# Mutating a helical minibinder against a DUF4345 protein

The starting design was a 63-residue minibinder with two helices and an acidic tail, set against a DUF4345 domain-containing protein from Flavobacteriaceae.

Target sequence: MDFLFDTFLFVTKKDMLFYKNPKYKNLQLTLSAFVVISVSFVYGGNPSVFLPYVFGFDVIDIDLKNILRAIMGLYLAIGGFWVYGICNKNYWESATLINILFMGGLAFGRLVSTLLDGISPQFMVGLILEFMFMLWGIYNLKVYRKNNL

Starting design: PSKEEILKEIIEKGEELGKTVKELIDAIKAGDKERAKELMVEAFEKGFVLLLLIIEYFYDDDD

Predicted starting complex, target first:
Amino acid sequence: MDFLFDTFLFVTKKDMLFYKNPKYKNLQLTLSAFVVISVSFVYGGNPSVFLPYVFGFDVIDIDLKNILRAIMGLYLAIGGFWVYGICNKNYWESATLINILFMGGLAFGRLVSTLLDGISPQFMVGLILEFMFMLWGIYNLKVYRKNNL
Amino acid sequence: PSKEEILKEIIEKGEELGKTVKELIDAIKAGDKERAKELMVEAFEKGFVLLLLIIEYFYDDDD
Repeated sequence: MDFLFDTFLFVTKKDMLFYKNPKYKNLQLTLSAFVVISVSFVYGGNPSVFLPYVFGFDVIDIDLKNILRAIMGLYLAIGGFWVYGICNKNYWESATLINILFMGGLAFGRLVSTLLDGISPQFMVGLILEFMFMLWGIYNLKVYRKNNL
Repeated sequence: PSKEEILKEIIEKGEELGKTVKELIDAIKAGDKERAKELMVEAFEKGFVLLLLIIEYFYDDDD
């Protein structure tokens, strides 16, 4: 119901001076860049060392290493663009939109794996966080895009 | 701080992070789980500071 959504947005804007402070405009992108860039190095920096330590599975296959390092390249490129959108307001909207798609796509992919392959407790945390970051990005897009801040 | 000062801090923090990550890899290989946990926390803290320094260096405010 659009009424309930509008009521939620109105309530969340109650402290307009505090919640509309421009420094919060970039918080979601900053946290996203930190997490995604960090994860990129876990996947592709030294996968034979980090993945067994962090997730408890071995990485031996050269083809699997290639996939993980390609994912690292993708994550670094996207994370770098989020930093660019933080630093240059003309690209903030594009960075936030790509962030929403990135987080939503990852959450969708993890959901598909959960339904077909079973629950992965350690990656279920990722699913939840990616979904929450997607919603946070959508909120930021509606709040800060309209104000052109 | 000047952009030169921020860049110097970026380089220094990057070097510190690199050393911490090397020690982390060594601790993981040695099976020293408590040391590895401590180094992982240190790496995350240094990585976050480094990210904030990079953002400050490139931020288009009123320059």

The binder's first helix laid Leu24, Ile25 and Ile28 on a patch formed by target Val49, Phe50 and Tyr53. Along its second helix, Ala36 and Met40 met target Tyr53, Phe48 met target Phe34, and Leu51 met target Ala33 and Phe34. Further on, binder Ile55 and Phe58 rested on target Ile86 and Cys87, respectively, and binder Asp60 formed a backbone-to-backbone hydrogen bond with that cysteine.

All structures and outcomes here are model predictions, plausible but untested by experiment. Each round mutated the best binder so far, called the parent sequence, and was judged against it.

## Round 1: Leu52→Tyr and Tyr59→Trp

Leu52, in the second helix, grazed target Thr30, while Tyr59, in the tail, brushed target Asn26, Ile86 and Cys87. Enlarging both was predicted to be strongly deleterious. The model could not place the variant reliably. The larger rings may have lacked room, although such light original contacts explain little.

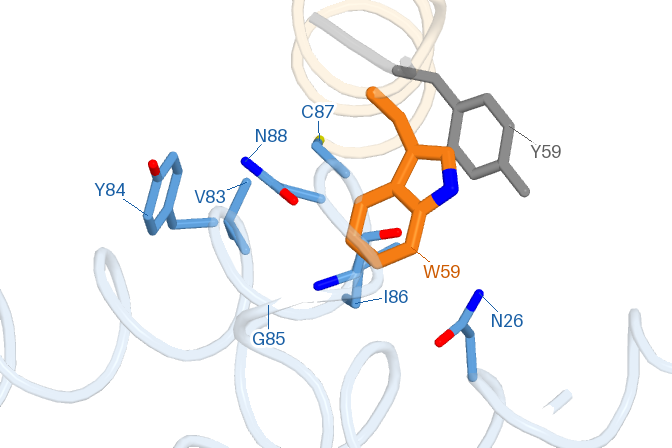
Tyr59→Trp overlaid on the parent pose near target Asn26, Ile86 and Cys87, with the old side chain gray, the new one orange and target residues blue. Throughout, dashed lines are the polar contacts of just the one model drawn; some don't hold up in repeat predictions, and the text doesn't count them.

## Round 2: Lys37→Arg and Ile55→Tyr

In the second helix, Lys37 only skimmed target Tyr53, whereas Ile55 packed against target Ile86. The variant was far inferior by the score and had no dependable pose. A long phenolic side chain may fit poorly where two isoleucines had met, but the arginine could also have contributed.

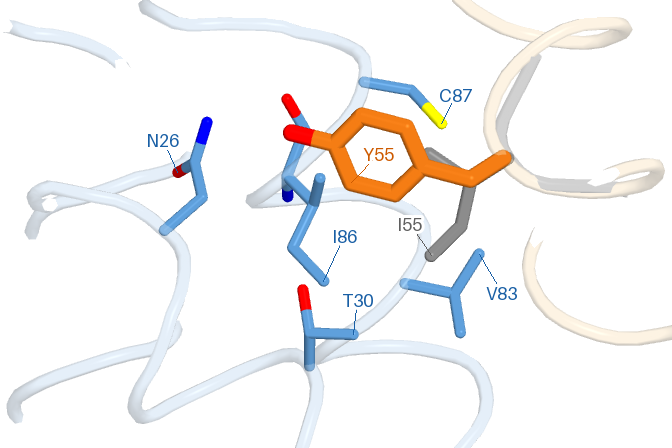
Ile55→Tyr overlaid on the parent pose near target Thr30, Val83 and Ile86.

## Round 3: Lys37→Pro and Phe48→Leu

Proline replaced the lysine beside target Tyr53, and leucine replaced the ring resting on target Phe34. The prediction was sharply unfavorable, with no convincing complex. Proline lacks the amide hydrogen that a helix needs, and leucine gives up aromatic pairing, so either could have been responsible.

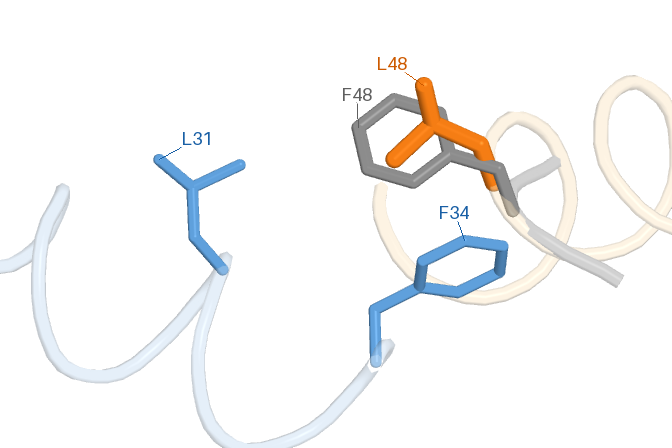
Phe48→Leu beside target Leu31 and Phe34.

## Round 4: Ile28→Val and Phe58→Leu

Ile28 reached target Val49, Phe50 and Tyr53, and Phe58 covered target Cys87. By the score, shortening both gave a much inferior design. Its placement became uncertain, perhaps because nonpolar surface was removed from both ends of the interface at once.

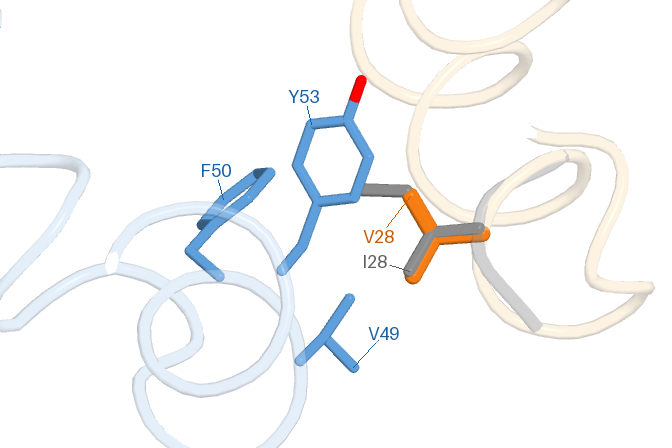
Ile28→Val overlaid on the parent pose near target Val49, Phe50 and Tyr53.

## Round 5: Val49→Glu and Asp63→Asn

Neither binder Val49, in the second helix, nor the terminal Asp63 had a persistent contact with the target. The pair was predicted to be strongly beneficial and was carried into the parent sequence.

Glu49 still made no lasting contact. Asn63, however, hydrogen-bonded to the backbone of target Ile86, Cys87 and Lys89 and packed against target Asn88 and Lys89. The backbone of binder Asp62 also gained a bond to that lysine. Unlike aspartate, asparagine can donate hydrogen bonds from its side chain, which may suit the carbonyls exposed where the target helix ends. Neither mutation was tested alone, so the credit cannot be divided.

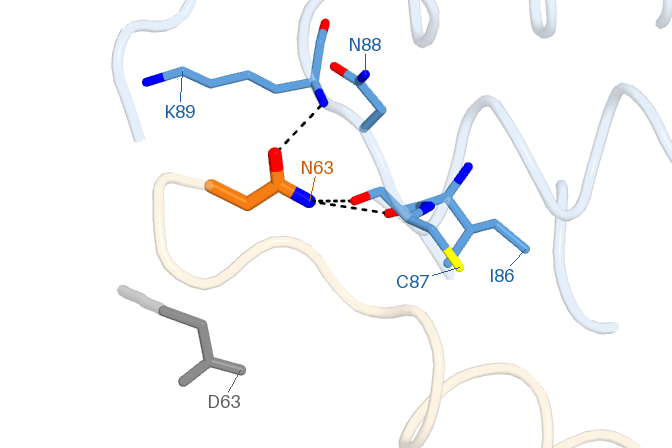
Asp63→Asn beside target Ile86, Cys87, Asn88 and Lys89, with the old binder overlaid on the new pose.

## Round 6: Phe58→Val and Asp62→Ser

Phe58 lay against target Cys87, and Asp62 bonded through its backbone to target Lys89. These mutations were predicted to be highly deleterious, and no reliable arrangement emerged. As with leucine earlier, a smaller residue at 58 may have left the cysteine poorly covered, though both cases involved a second mutation.

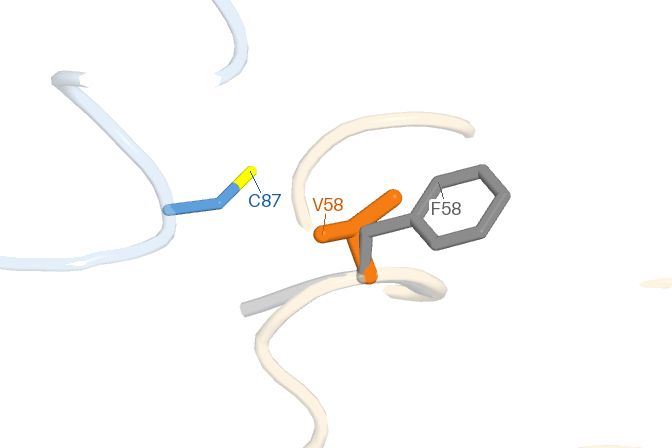
Phe58→Val overlaid on the parent pose near target Cys87.

## Round 7: Leu52→Val and Ile55→Gln

Leu52 lay at the edge of target Thr30, and Ile55 sat against target Ile86. The score put this variant far below the parent sequence, and its pose was unresolved. Glutamine, like tyrosine before it, brought a polar group to an aliphatic contact, a plausible cost. Both variants that changed Leu52 also fared badly, so its role remained open.

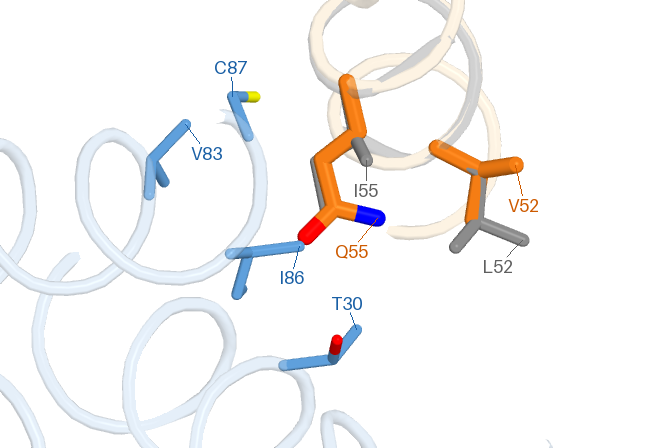
Ile55→Gln and Leu52→Val overlaid on the parent pose near target Thr30, Val83, Ile86 and Cys87.

## Round 8: Leu51→Ile and Asp62→Asn

Leu51 contacted target Ala33 and Phe34, while Asp62 held its backbone bond to target Lys89. The combination was predicted to be neutral, and the parent sequence was retained.

Ile51 kept both partners and added target Val83, and Asn62 preserved the bond. Binder Ile55 gained target Thr30, but binder Asn63 lost its bond to target Ile86. Both replacements were close in size to the originals, which probably allowed a similar fit.

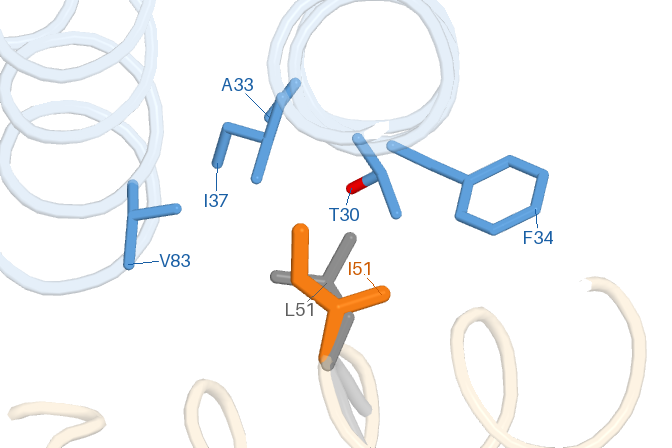
Leu51→Ile among target Thr30, Ala33, Phe34, Ile37 and Val83.

## Round 9: Ala36→Gly and Tyr59→Glu

Ala36 pressed on target Tyr53, and Tyr59 lightly touched target Asn26, Ile86 and Cys87. The resulting design was markedly inferior by the score.

Gly36 scarcely reached the target tyrosine. Glu59 packed on target Cys87, but the tail lost hydrogen bonds from Asp60 to target Cys87, Asp62 to target Lys89 and Asn63 to target Ile86. Glycine may have loosened the helix, while removing the ring at 59 may have unsettled the tail.

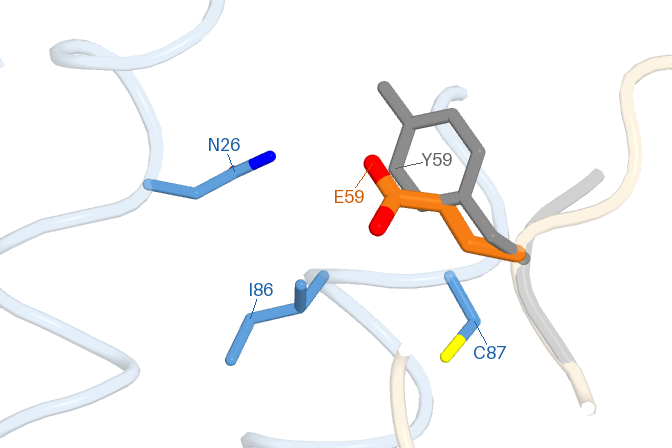
Tyr59→Glu beside target Asn26, Ile86 and Cys87.

## Round 10: Met40→Phe and Phe44→Leu

In the second helix, Met40 leaned on target Tyr53 and Phe44 on target Phe34. This exchange was predicted to be beneficial, and both mutations joined the parent sequence.

Phe40 contacted target Val54 as well as Tyr53, and Leu44 still met target Phe34, although binder Asn63 lost its bond to target Ile86. A rigid ring at 40 may cover the nonpolar patch more fully, with the smaller residue one turn away perhaps making room. Their separate contributions were not resolved.

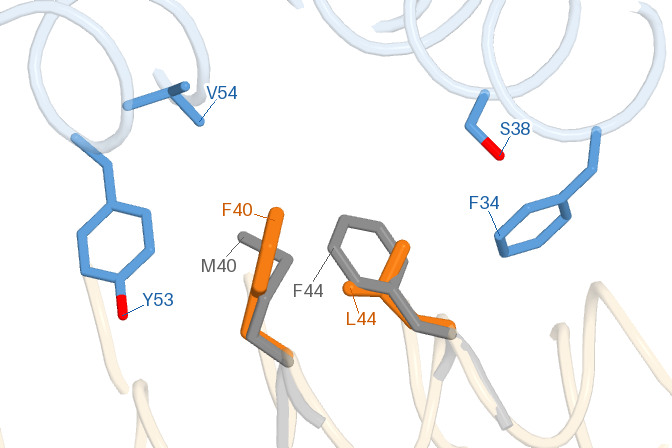
Met40→Phe and Phe44→Leu beside target Phe34, Ser38, Tyr53 and Val54.

## Round 11: Lys37→Arg and Tyr59→Arg

In the updated parent sequence, the backbone of Lys37 hydrogen-bonded to target Tyr53, and Tyr59 packed on target Ile86. Introducing two arginines was predicted to be severely deleterious.

Arg37 only grazed target Tyr53, Arg59 only grazed target Cys87, and binder Asp62 lost its bond to target Lys89. As in round 9, replacing Tyr59 coincided with a less secure tail, suggesting that its ring helps position the residues that follow.

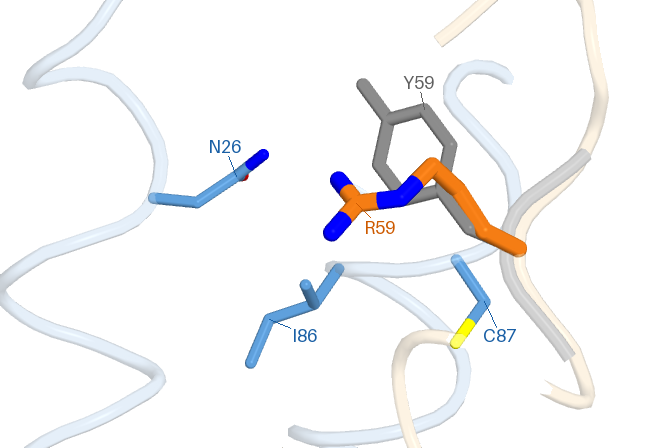
Tyr59→Arg beside target Asn26, Ile86 and Cys87.

## Round 12: Ile28→Val and Phe40→Ile

Ile28 spanned target Val49, Phe50 and Tyr53, and Phe40 bridged target Tyr53 and Val54. The score rated the variant inferior, though less drastically than the earlier unfavorable ones.

Val28 no longer packed on target Phe50, Ile40 did not reach target Val54, and the backbone bond from binder Lys37 to target Tyr53 disappeared. The shorter side chains probably left this patch incompletely covered.

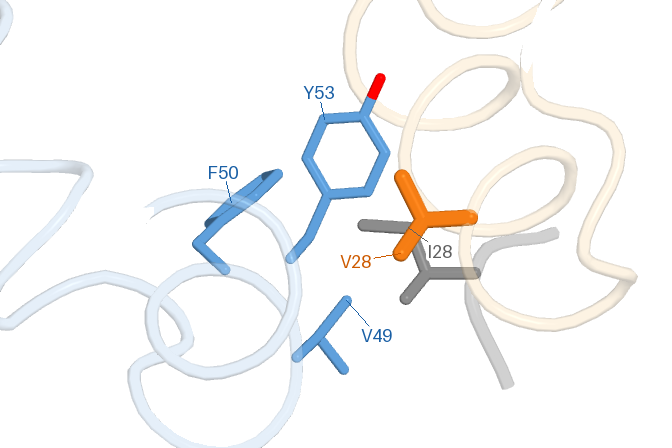
Ile28→Val beside target Val49, Phe50 and Tyr53.

## Round 13: Lys37→Glu and Asp62→His

Both original residues bonded through their backbones, Lys37 to target Tyr53 and Asp62 to target Lys89. The pair proved far inferior by the score, leaving no trustworthy pose. Backbone contacts do not readily explain this, although reversing one charge and removing another could have disturbed the binder indirectly.

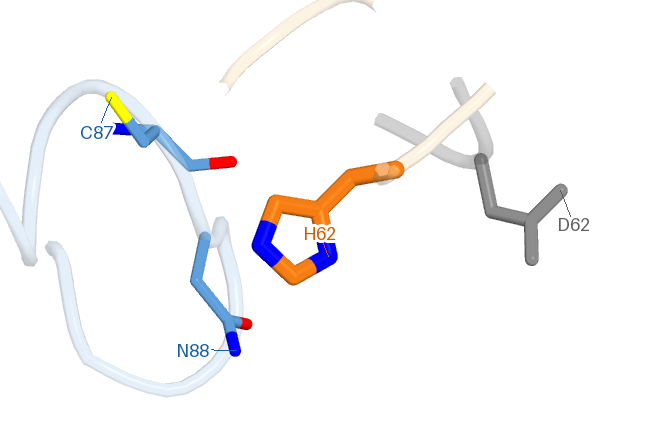
Asp62→His overlaid on the parent pose near target Cys87 and Asn88.

## Round 14: Leu51→Asn and Asp60→Ile

Leu51 nestled against target Ala33 and Phe34, and Asp60 shared a backbone bond with target Cys87. A strongly deleterious effect was predicted, and the binder could not be positioned with confidence. Since isoleucine had been tolerated at 51, that site may need a nonpolar side chain. The branched Ile60 might also have disfavored the tail's conformation.

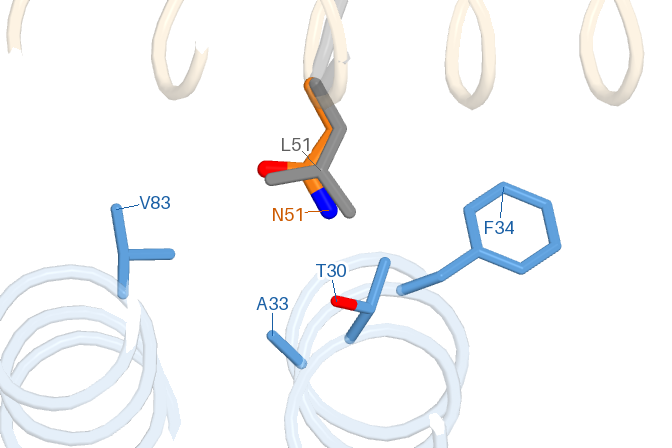
Leu51→Asn overlaid on the parent pose near target Thr30, Ala33, Phe34 and Val83.

## Round 15: Leu24→Val and Tyr59→Val

Leu24, in the first helix, rested on target Phe50, and Tyr59 on target Ile86. With valine at both positions, the design was much inferior by the score.

Each valine made only glancing contact. Binder Asp62 lost its bond to target Lys89, and binder Asn63 lost its bond to target Cys87 and its packing on target Asn88. Valine was probably too short at one or both sites, and the tail again loosened when Tyr59 was replaced.

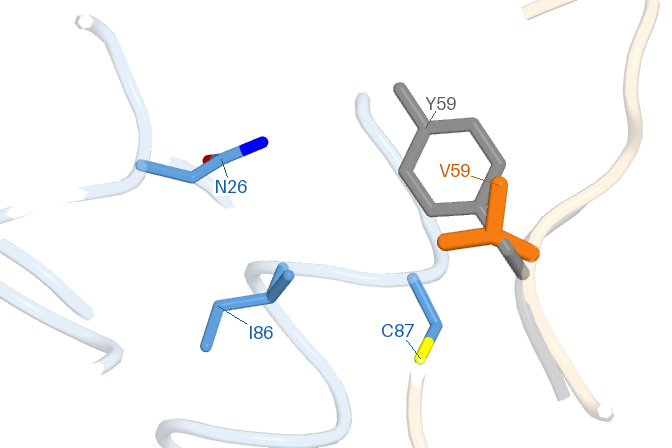
Tyr59→Val beside target Asn26, Ile86 and Cys87.

## Round 16: Ile25→Tyr and Asn63→Phe

Ile25 contacted target Val49 and Phe50, while Asn63 bonded to the backbone of target Cys87 and Lys89 and lay against target Asn88 and Lys89. These mutations were predicted to be very deleterious, with no credible pose. Phenylalanine cannot reproduce an amide's hydrogen bonds, and tyrosine may have crowded the first helix's contact.

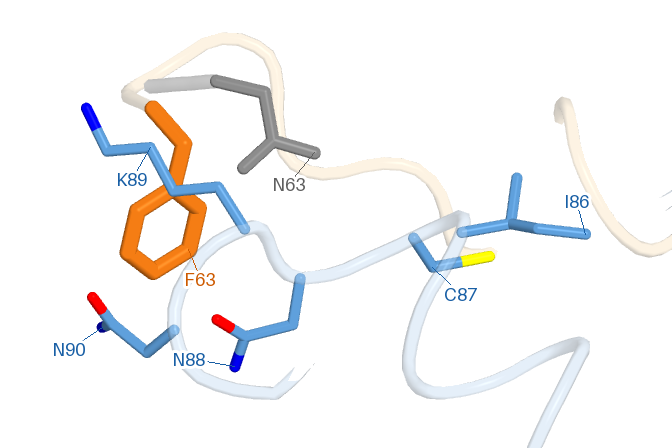
Asn63→Phe overlaid on the parent pose near target Ile86, Cys87, Asn88 and Lys89.

## What the predictions favor for this target

The best design came from round 10 and carried Met40→Phe, Phe44→Leu, Val49→Glu and Asp63→Asn. It was far superior to the start by the score, with a confidently predicted interface.

Final design: PSKEEILKEIIEKGEELGKTVKELIDAIKAGDKERAKELFVEALEKGFELLLLIIEYFYDDDN

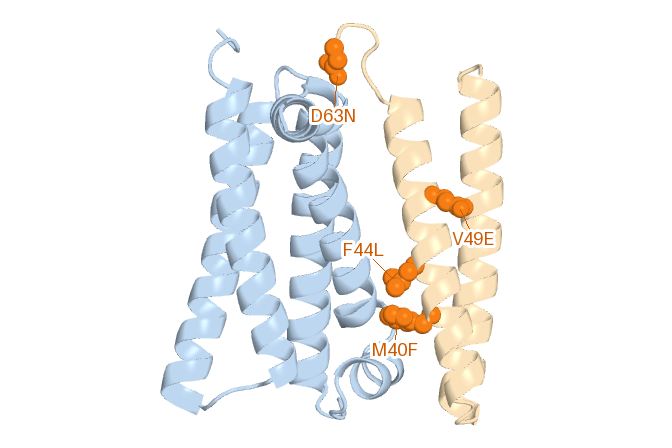
The final complex, with the target pale blue, the binder pale orange and side chains that differ from the start shown as orange spheres.

Because mutations came in pairs, preferences at single positions remain inferences. The predictions favor full nonpolar coverage of target Val49, Phe50, Tyr53 and Val54, supplied by binder Leu24, Ile25, Ile28, Ala36 and an aromatic residue at 40. Around target Ala33 and Phe34, they favor binder Leu44, Phe48 and either leucine or isoleucine at 51.

At target Ile86 and Cys87, the preferred binder residues were an aliphatic Ile55 and the rings of Phe58 and Tyr59. The adjoining target loop appeared to suit a polar tail, with backbone bonds from binder positions 60 and 62 and a small amide at 63.

The predictions argue against shortening the side chains at binder positions 24, 28 and 58, putting polar groups at 51 or 55, placing glycine or proline in the second helix, and adding bulky rings at 25 or 63. Every variant that replaced binder Lys37, Leu52 or Tyr59 also fared much worse, so even these initially light contacts seem best preserved.